Student: The target is a BrnT family toxin from Pseudomonadota, or possibly one domain of it: MNTWDEHKRVLNIQNHQIDFADCETVFDLPMISKEDTRHAYGECRMQSLCLWRGQVVFVVWVERPTGAHLISVRKAEKHEQRYYYANVTY

The starting binder is a nanobody: EVQLLESGGGLVQPGGSLRLSCAASGFTFSSYIMSWVRQAPGKGPEWVSGIFRPSRIKYYARSVKGRFTISRDNSKNTLYLQMNSLRAEDTAVYYCARNRRGIFRPGHLSNLDYRGQGTLVTVSS

This is the structural model for those sequences.
Amino acid sequence: MNTWDEHKRVLNIQNHQIDFADCETVFDLPMISKEDTRHAYGECRMQSLCLWRGQVVFVVWVERPTGAHLISVRKAEKHEQRYYYANVTY
Amino acid sequence: EVQLLESGGGLVQPGGSLRLSCAASGFTFSSYIMSWVRQAPGKGPEWVSGIFRPSRIKYYARSVKGRFTISRDNSKNTLYLQMNSLRAEDTAVYYCARNRRGIFRPGHLSNLDYRGQGTLVTVSS
């Protein structure tokens, strides 16, 4: 189950027109993930390119025992989409 | 020193099941994404599955999706692969592998920094 802070959910709708509550399947298909190990917040943030509802999205999230805690979700830029399709192999 | 020890391989008939285990030591197991890799006779290595740290986020190669289930128990430092509906083409040596911190790319072997000695699975009638 995905979790989030409600104020981050509201900001994500305002800024990116994507509601975290609609992103239940965002991690279902293969994704490319990078760890952001910058130490400012005590938790390791993950940055991922995911294929969701026929489009590539960029997801910032924290891995927790119960699943993913979402920080932001936005549509991928063109170069990010290209990178995703070049690097995801089945 | 990092050690990964696979077990649970054997001879099984097509359609059968096996459960592989990997005992990990010499590192903080719960801090690493882990993978299974296999190598069939005369072939190059193939990524099979990966699992995130204390996570229900899991990925599978197309050839095994729906038949294989990866899991882990961080309290026992153990990685598992449940293999169901086995086929002759699943015959291979199966290796437990650790994903280097930084980048995870499903299907890519270049981000795996250690692997065990392997356990042989033979699927034959």

Where do they meet?

Tutor: Mainly along the target's strands around S33 and E63 and its loop from F27 to M31. In the nanobody's CDR2, F52 and I57 rest against target W61, R53 and S55 engage target E63, and Y59 lies along the loop. In CDR3, R101 forms a salt bridge with target E35, while G102 and F104 pair backbone to backbone with target E35 and S33. Numbering is sequential along each chain, without an antibody scheme. All structures and binding effects here, however plausible, are computed rather than measured.

Student: What happens with F52P and R101H together?

Tutor: Predicted affinity falls sharply. F52 lies against target M31, S33, W61 and E63, and R101 pairs with target E35, but the variant cannot be placed reliably. Proline removes an aromatic ring and histidine is mostly uncharged, so either change could be responsible.

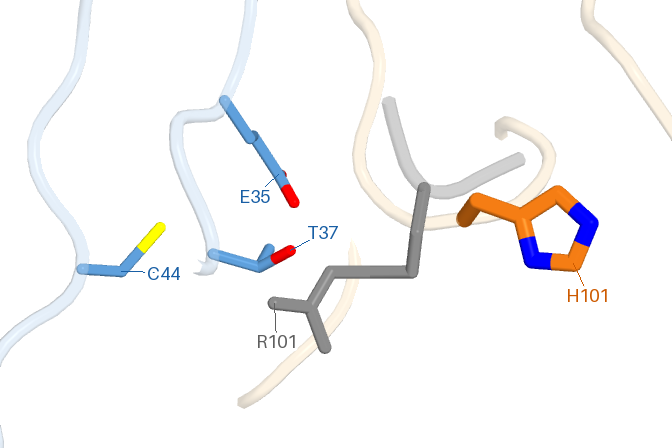
R101H overlaid on the parent's pose near target E35, T37 and C44, with the old side chain gray, the new one orange and target residues blue. Throughout, dashed lines are the polar contacts of just the one model drawn; the text counts only contacts that most of the models share.

Student: What about F104E?

Tutor: It underperforms badly in silico. The parent's F104 hydrogen-bonds to target S33 through the backbone, which glutamate could also do, yet no dependable pose emerges. Perhaps a charge is poorly suited to the ring's place near target M31.

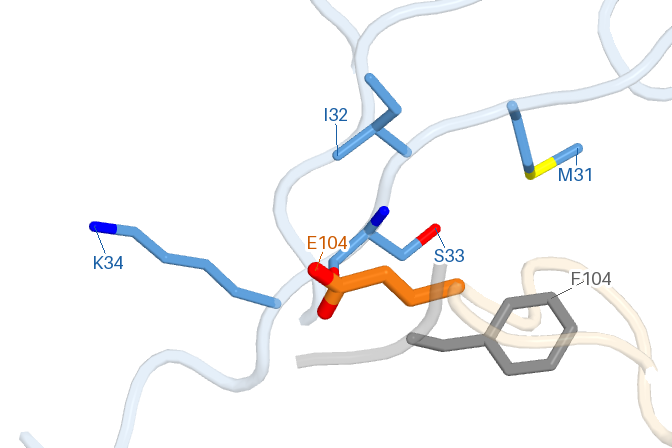
F104E beside target M31, I32, S33 and K34.

Student: How does Y59W fare?

Tutor: It is predicted to be neutral, so the parent sequence stays. Tryptophan keeps the hydrogen bond to the backbone of target F27 and the packing against P30 and M31, and it bonds to the backbone of target L29. The loop seems to accommodate a larger ring without rewarding it.

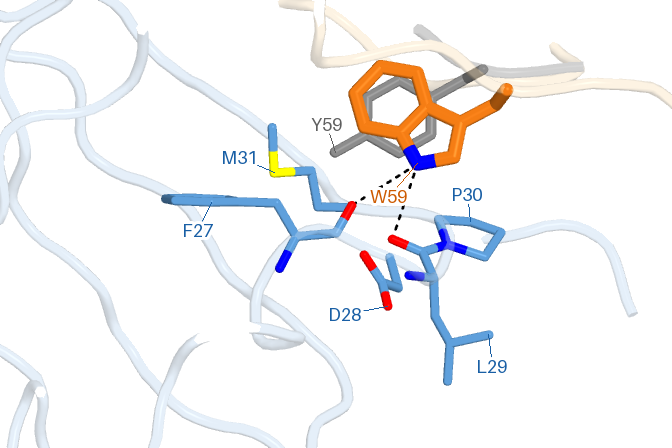
Y59W along the target loop from F27 to M31.

Student: And G102Y?

Tutor: That variant is less likely to bind, by the model. Glycine pairs with the backbone of target E35, whereas the tyrosine variant has no clear placement. Close backbone pairing may depend on glycine's small size or flexibility.

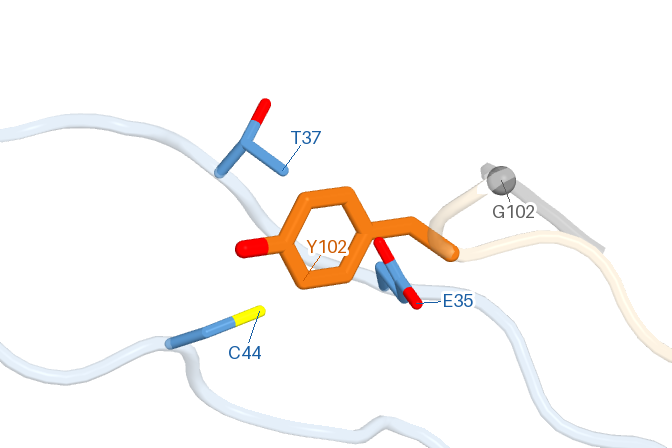
G102Y superimposed on the parent's pose, with target E35, T37 and C44.

Student: What does P106E do?

Tutor: Predicted affinity falls. Proline sits against target P30 and M31, and with glutamate the pose becomes uncertain. A flexible, charged side chain is probably a poor substitute for a rigid ring on this nonpolar patch.

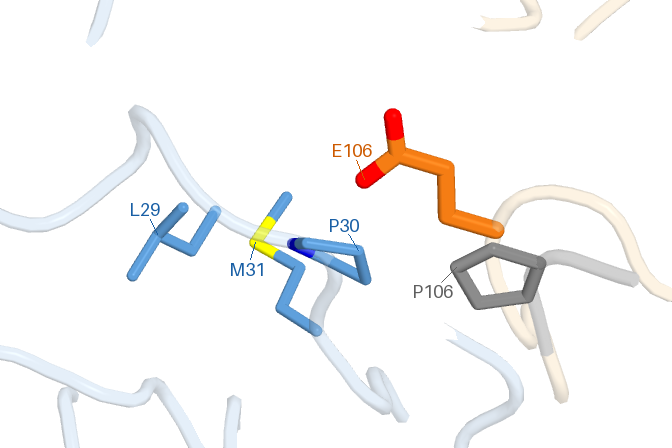
P106E near target L29, P30 and M31.

Student: Suppose I57Y comes with R105Q.

Tutor: The pair is predicted to be deleterious. In the parent, I57 touches target F27 and W61, and R105 leans on target I32. The variant gives no trustworthy contacts to compare. Tyrosine might crowd its neighbors or glutamine might cover less surface, but the effects cannot be separated.

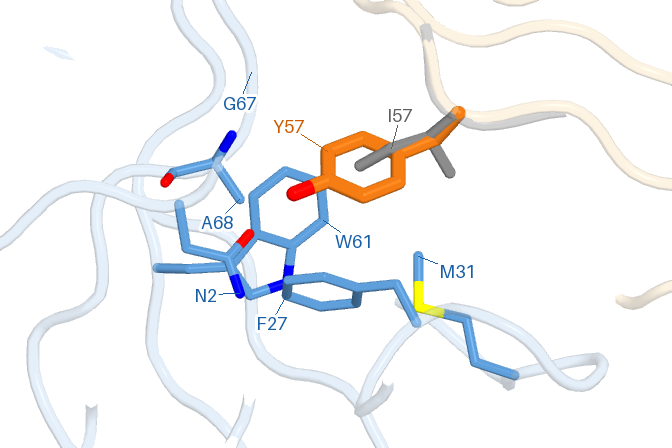
I57Y overlaid on the parent's pose, with target residues including F27, M31 and W61.

Student: What comes of F104P?

Tutor: The model makes it far less likely to bind, and finds no convincing pose. Proline lacks an amide hydrogen and restricts the backbone, which could disrupt the pairing with target S33. Like glutamate, it also removes the aromatic ring, a possible common cause.

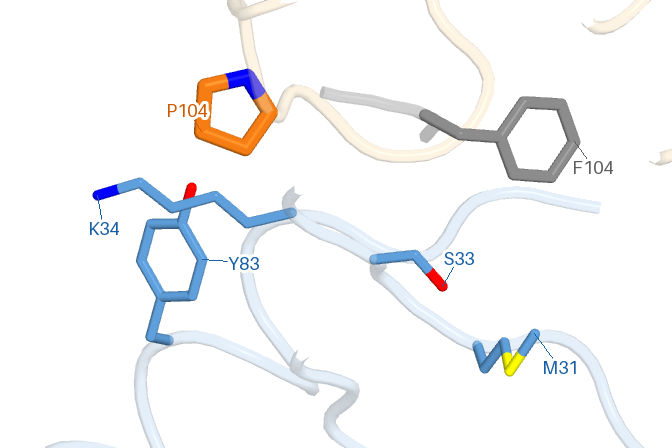
F104P placed on the parent's pose beside target M31, S33, K34 and Y83.

Student: And F52N on its own?

Tutor: It is predicted to be strongly deleterious, and the complex is no longer well defined. Small, polar asparagine presumably cannot replace a phenyl ring against target M31 and W61. Losing that ring could also account for the earlier variant containing F52P.

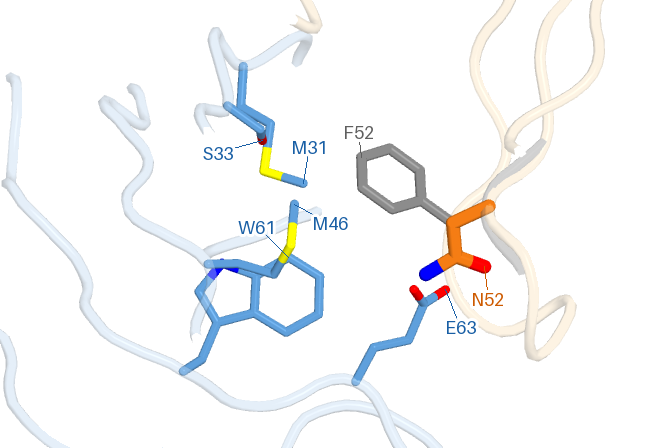
F52N laid onto the parent's pose among target M31, S33, M46, W61 and E63.

Student: How about S55K with G107Q?

Tutor: This variant underperforms in silico. S55 hydrogen-bonds to target E63, while G107 only grazes target T89, and neither replacement can be located with confidence. Lysine might seem a good partner for glutamate, but both changes add bulk, and either could be too large.

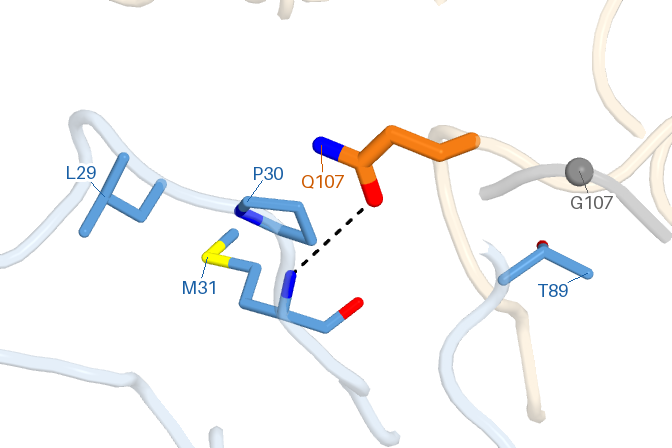
G107Q near target L29, P30, M31 and T89.

Student: What is the effect of R101K?

Tutor: Predicted affinity holds about level, and the change is not kept. The salt bridge to target E35 dwindles to a glancing contact, and binder I57 loses its packing on target F27. That bridge appears dispensable, at least while the positive charge remains.

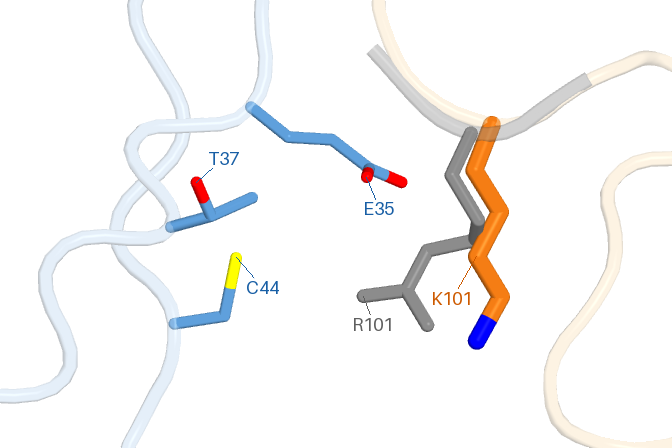
R101K beside target E35, T37 and C44.

Student: And R101L?

Tutor: Here predicted affinity drops. Leucine cannot form arginine's salt bridge, and the variant has no reliable pose. Given that lysine is tolerated, a positive or at least polar side chain seems preferable near target E35.

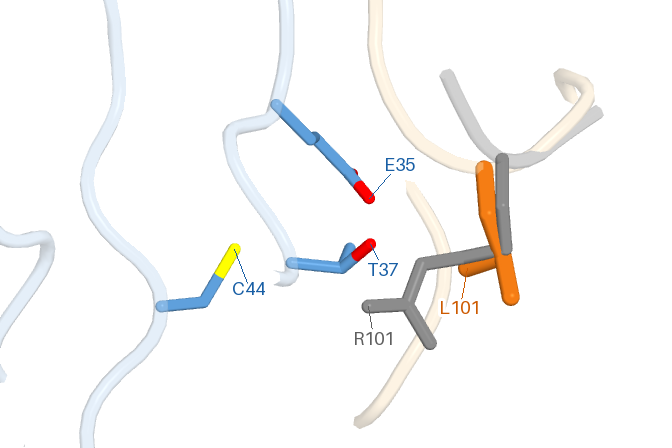
R101L overlaid on the parent's pose, with target E35, T37 and C44.

Student: What does P54L do?

Tutor: It outperforms the parent by a wide margin in silico and becomes the new parent sequence. Proline only brushes target E63, R64 and P65. Leucine packs against them and makes a backbone hydrogen bond to target E63, plausibly because it brings both a free amide hydrogen and a longer nonpolar side chain.

The wider interface shifts too. Binder W47 now meets target Y90, and binder R56 meets target T66 and G67, while binder F52, I57 and Y59 each shed some packing.

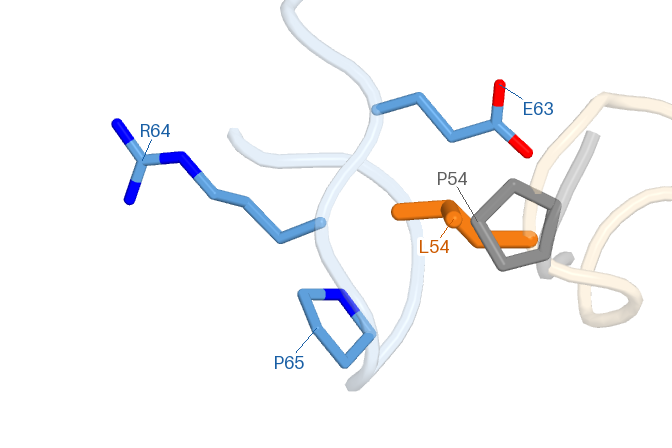
P54L against target E63, R64 and P65.

Student: On that parent, what about S55T with F104Y?

Tutor: Together they are predicted to be neutral, and neither is carried forward. Serine 55 hardly reaches target E63 in this parent, whereas threonine hydrogen-bonds to it and packs against target G67 and A68. Y104 keeps the backbone bond to target S33 but loses phenylalanine's contact with target M31. A gain and a loss may be cancelling.

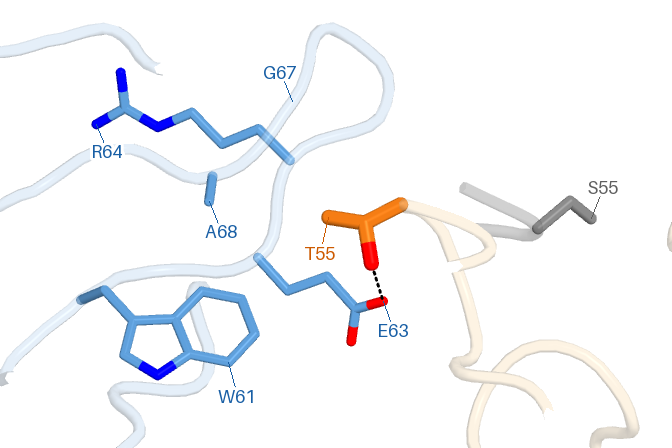
S55T, with the parent laid onto the new pose, near target W61, E63, R64, G67 and A68.

Student: And F104Y alone?

Tutor: It underperforms in silico. The bond to target S33 again survives without the M31 packing. Binder Y59 also loses target Y90, and binder R105 its bond to target Y83, though binder R101 gains packing on target E35. Even an added hydroxyl seems unwelcome at 104, which suggests that S55T compensates in the paired variant.

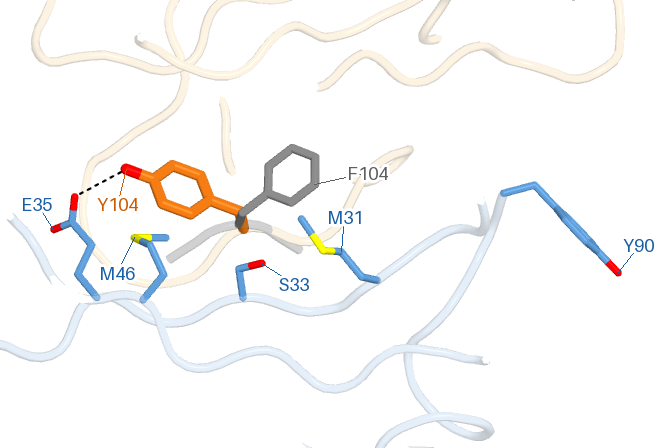
F104Y among target M31, S33, E35, M46 and Y90.

Student: How does Y59L compare?

Tutor: By the model it is about as likely to bind, so tyrosine stays. Leucine retains contact with target M31 but gives up target Y90 and the hydrogen bond to F27. The bond from binder R105 to target Y83 also disappears. Hydrophobic contact with the loop may be most of what position 59 needs.

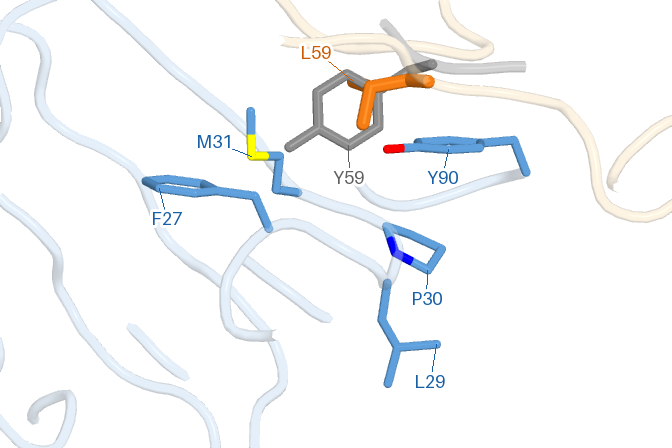
Y59L near target F27, L29, P30, M31 and Y90.

Student: What about R105I?

Tutor: Predicted affinity falls. Isoleucine still rests on target I32 and adds N87, but cannot hydrogen-bond to target Y83. That bond also vanishes in the neutral Y59L variant, so it is an incomplete explanation. Rearrangement around target Y90 may contribute, since binder W47, Y59 and P106 lose their packing there while binder R62 gains it.

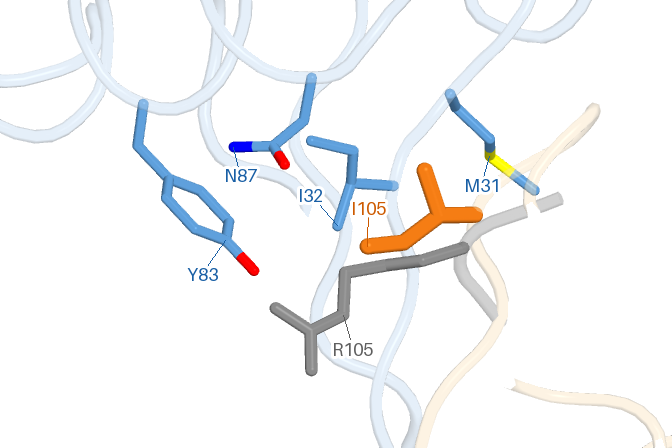
R105I beside target M31, I32, Y83 and N87.

Student: And L54D combined with R56K?

Tutor: The combination is predicted to be highly deleterious. In the parent, L54 covers target E63 to P65, and R56 bonds to the backbone of target P65 and touches T66 and G67. The variant has no credible pose. Aspartate could both lose packing and repel target E63, although a contribution from R56K cannot be excluded.

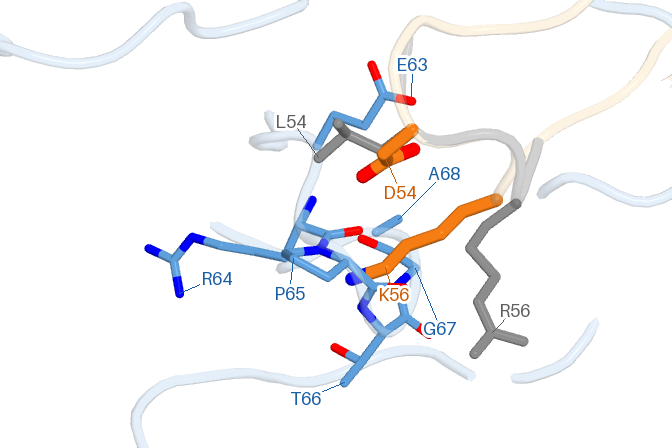
L54D and R56K overlaid on the parent's pose along target E63 to A68.

Student: What happens with R56G and R101K?

Tutor: Predicted affinity rises, and both changes enter the parent sequence. G56 gives up arginine's contacts with target P65 to G67, while K101, like the arginine in its parent, only skims target E35. Binder S55 now hydrogen-bonds to target E63 through both backbone and side chain. Binder L54 loses its packing on target R64, and the bond from binder G102 to target E35 drops out in this comparison.

Glycine may let CDR2 settle against target E63. The earlier neutrality of R101K points toward R56G, but that result comes from a different parent, so the credit remains uncertain.

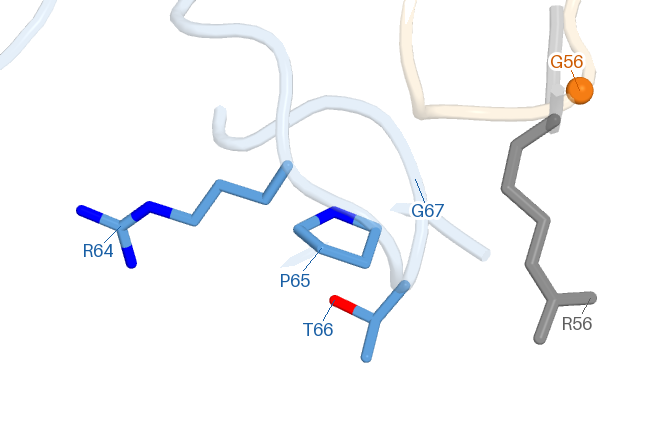
R56G beside target R64, P65, T66 and G67.

Student: How about S55R with Y59M?

Tutor: That variant is much less likely to bind, by the model. Arginine loses serine's hydrogen bonds to target E63 and makes only marginal contact. Methionine keeps target M31 but loses F27, P30 and Y90. Since position 59 tolerates leucine on an earlier parent, bulk at 55 is the likelier cause, though it is not isolated.

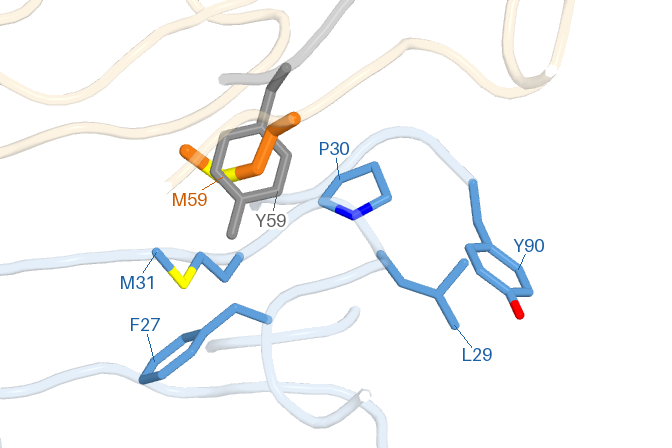
Y59M near target F27, L29, P30, M31 and Y90.

Student: Which sequence comes out best overall?

Tutor: The one carrying P54L, R56G and R101K, which far outperforms the start in silico and has a confidently predicted interface: EVQLLESGGGLVQPGGSLRLSCAASGFTFSSYIMSWVRQAPGKGPEWVSGIFRLSGIKYYARSVKGRFTISRDNSKNTLYLQMNSLRAEDTAVYYCARNRKGIFRPGHLSNLDYRGQGTLVTVSS

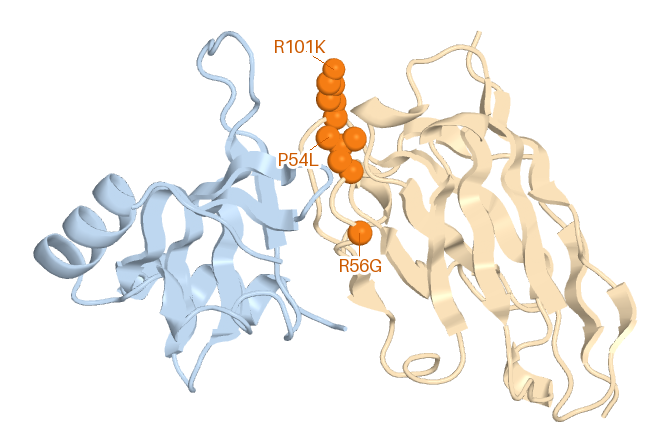
The final complex, with the target pale blue, the binder pale orange and the side chains that differ from the start as orange spheres.

Student: So what does this target want from a binder?

Tutor: The predictions favor a CDR2 fitted closely around target E63, with a salt bridge from R53 and backbone hydrogen bonds from R53, L54 and S55. They prefer leucine to proline at 54 and point to a small hydroxyl side chain at 55, while 56 needs no target contact of its own. Binder F52 and I57 cover the hydrophobic surface around target W61, and position 59 accepts tyrosine, tryptophan or leucine against target M31.

In CDR3, they favor glycine at 102 and phenylalanine at 104, whose backbones pair with target E35 and S33 in the final model. They also favor a positive residue at 101, arginine at 105 against target I32 and Y83, and proline at 106.

They argue against replacing either of those phenylalanines, putting glutamate at 106, adding bulk at 102, or using aliphatic residues at 101 or 105. Long basic side chains at 55 and aspartate at 54 also look unfavorable, though that evidence comes only from paired changes.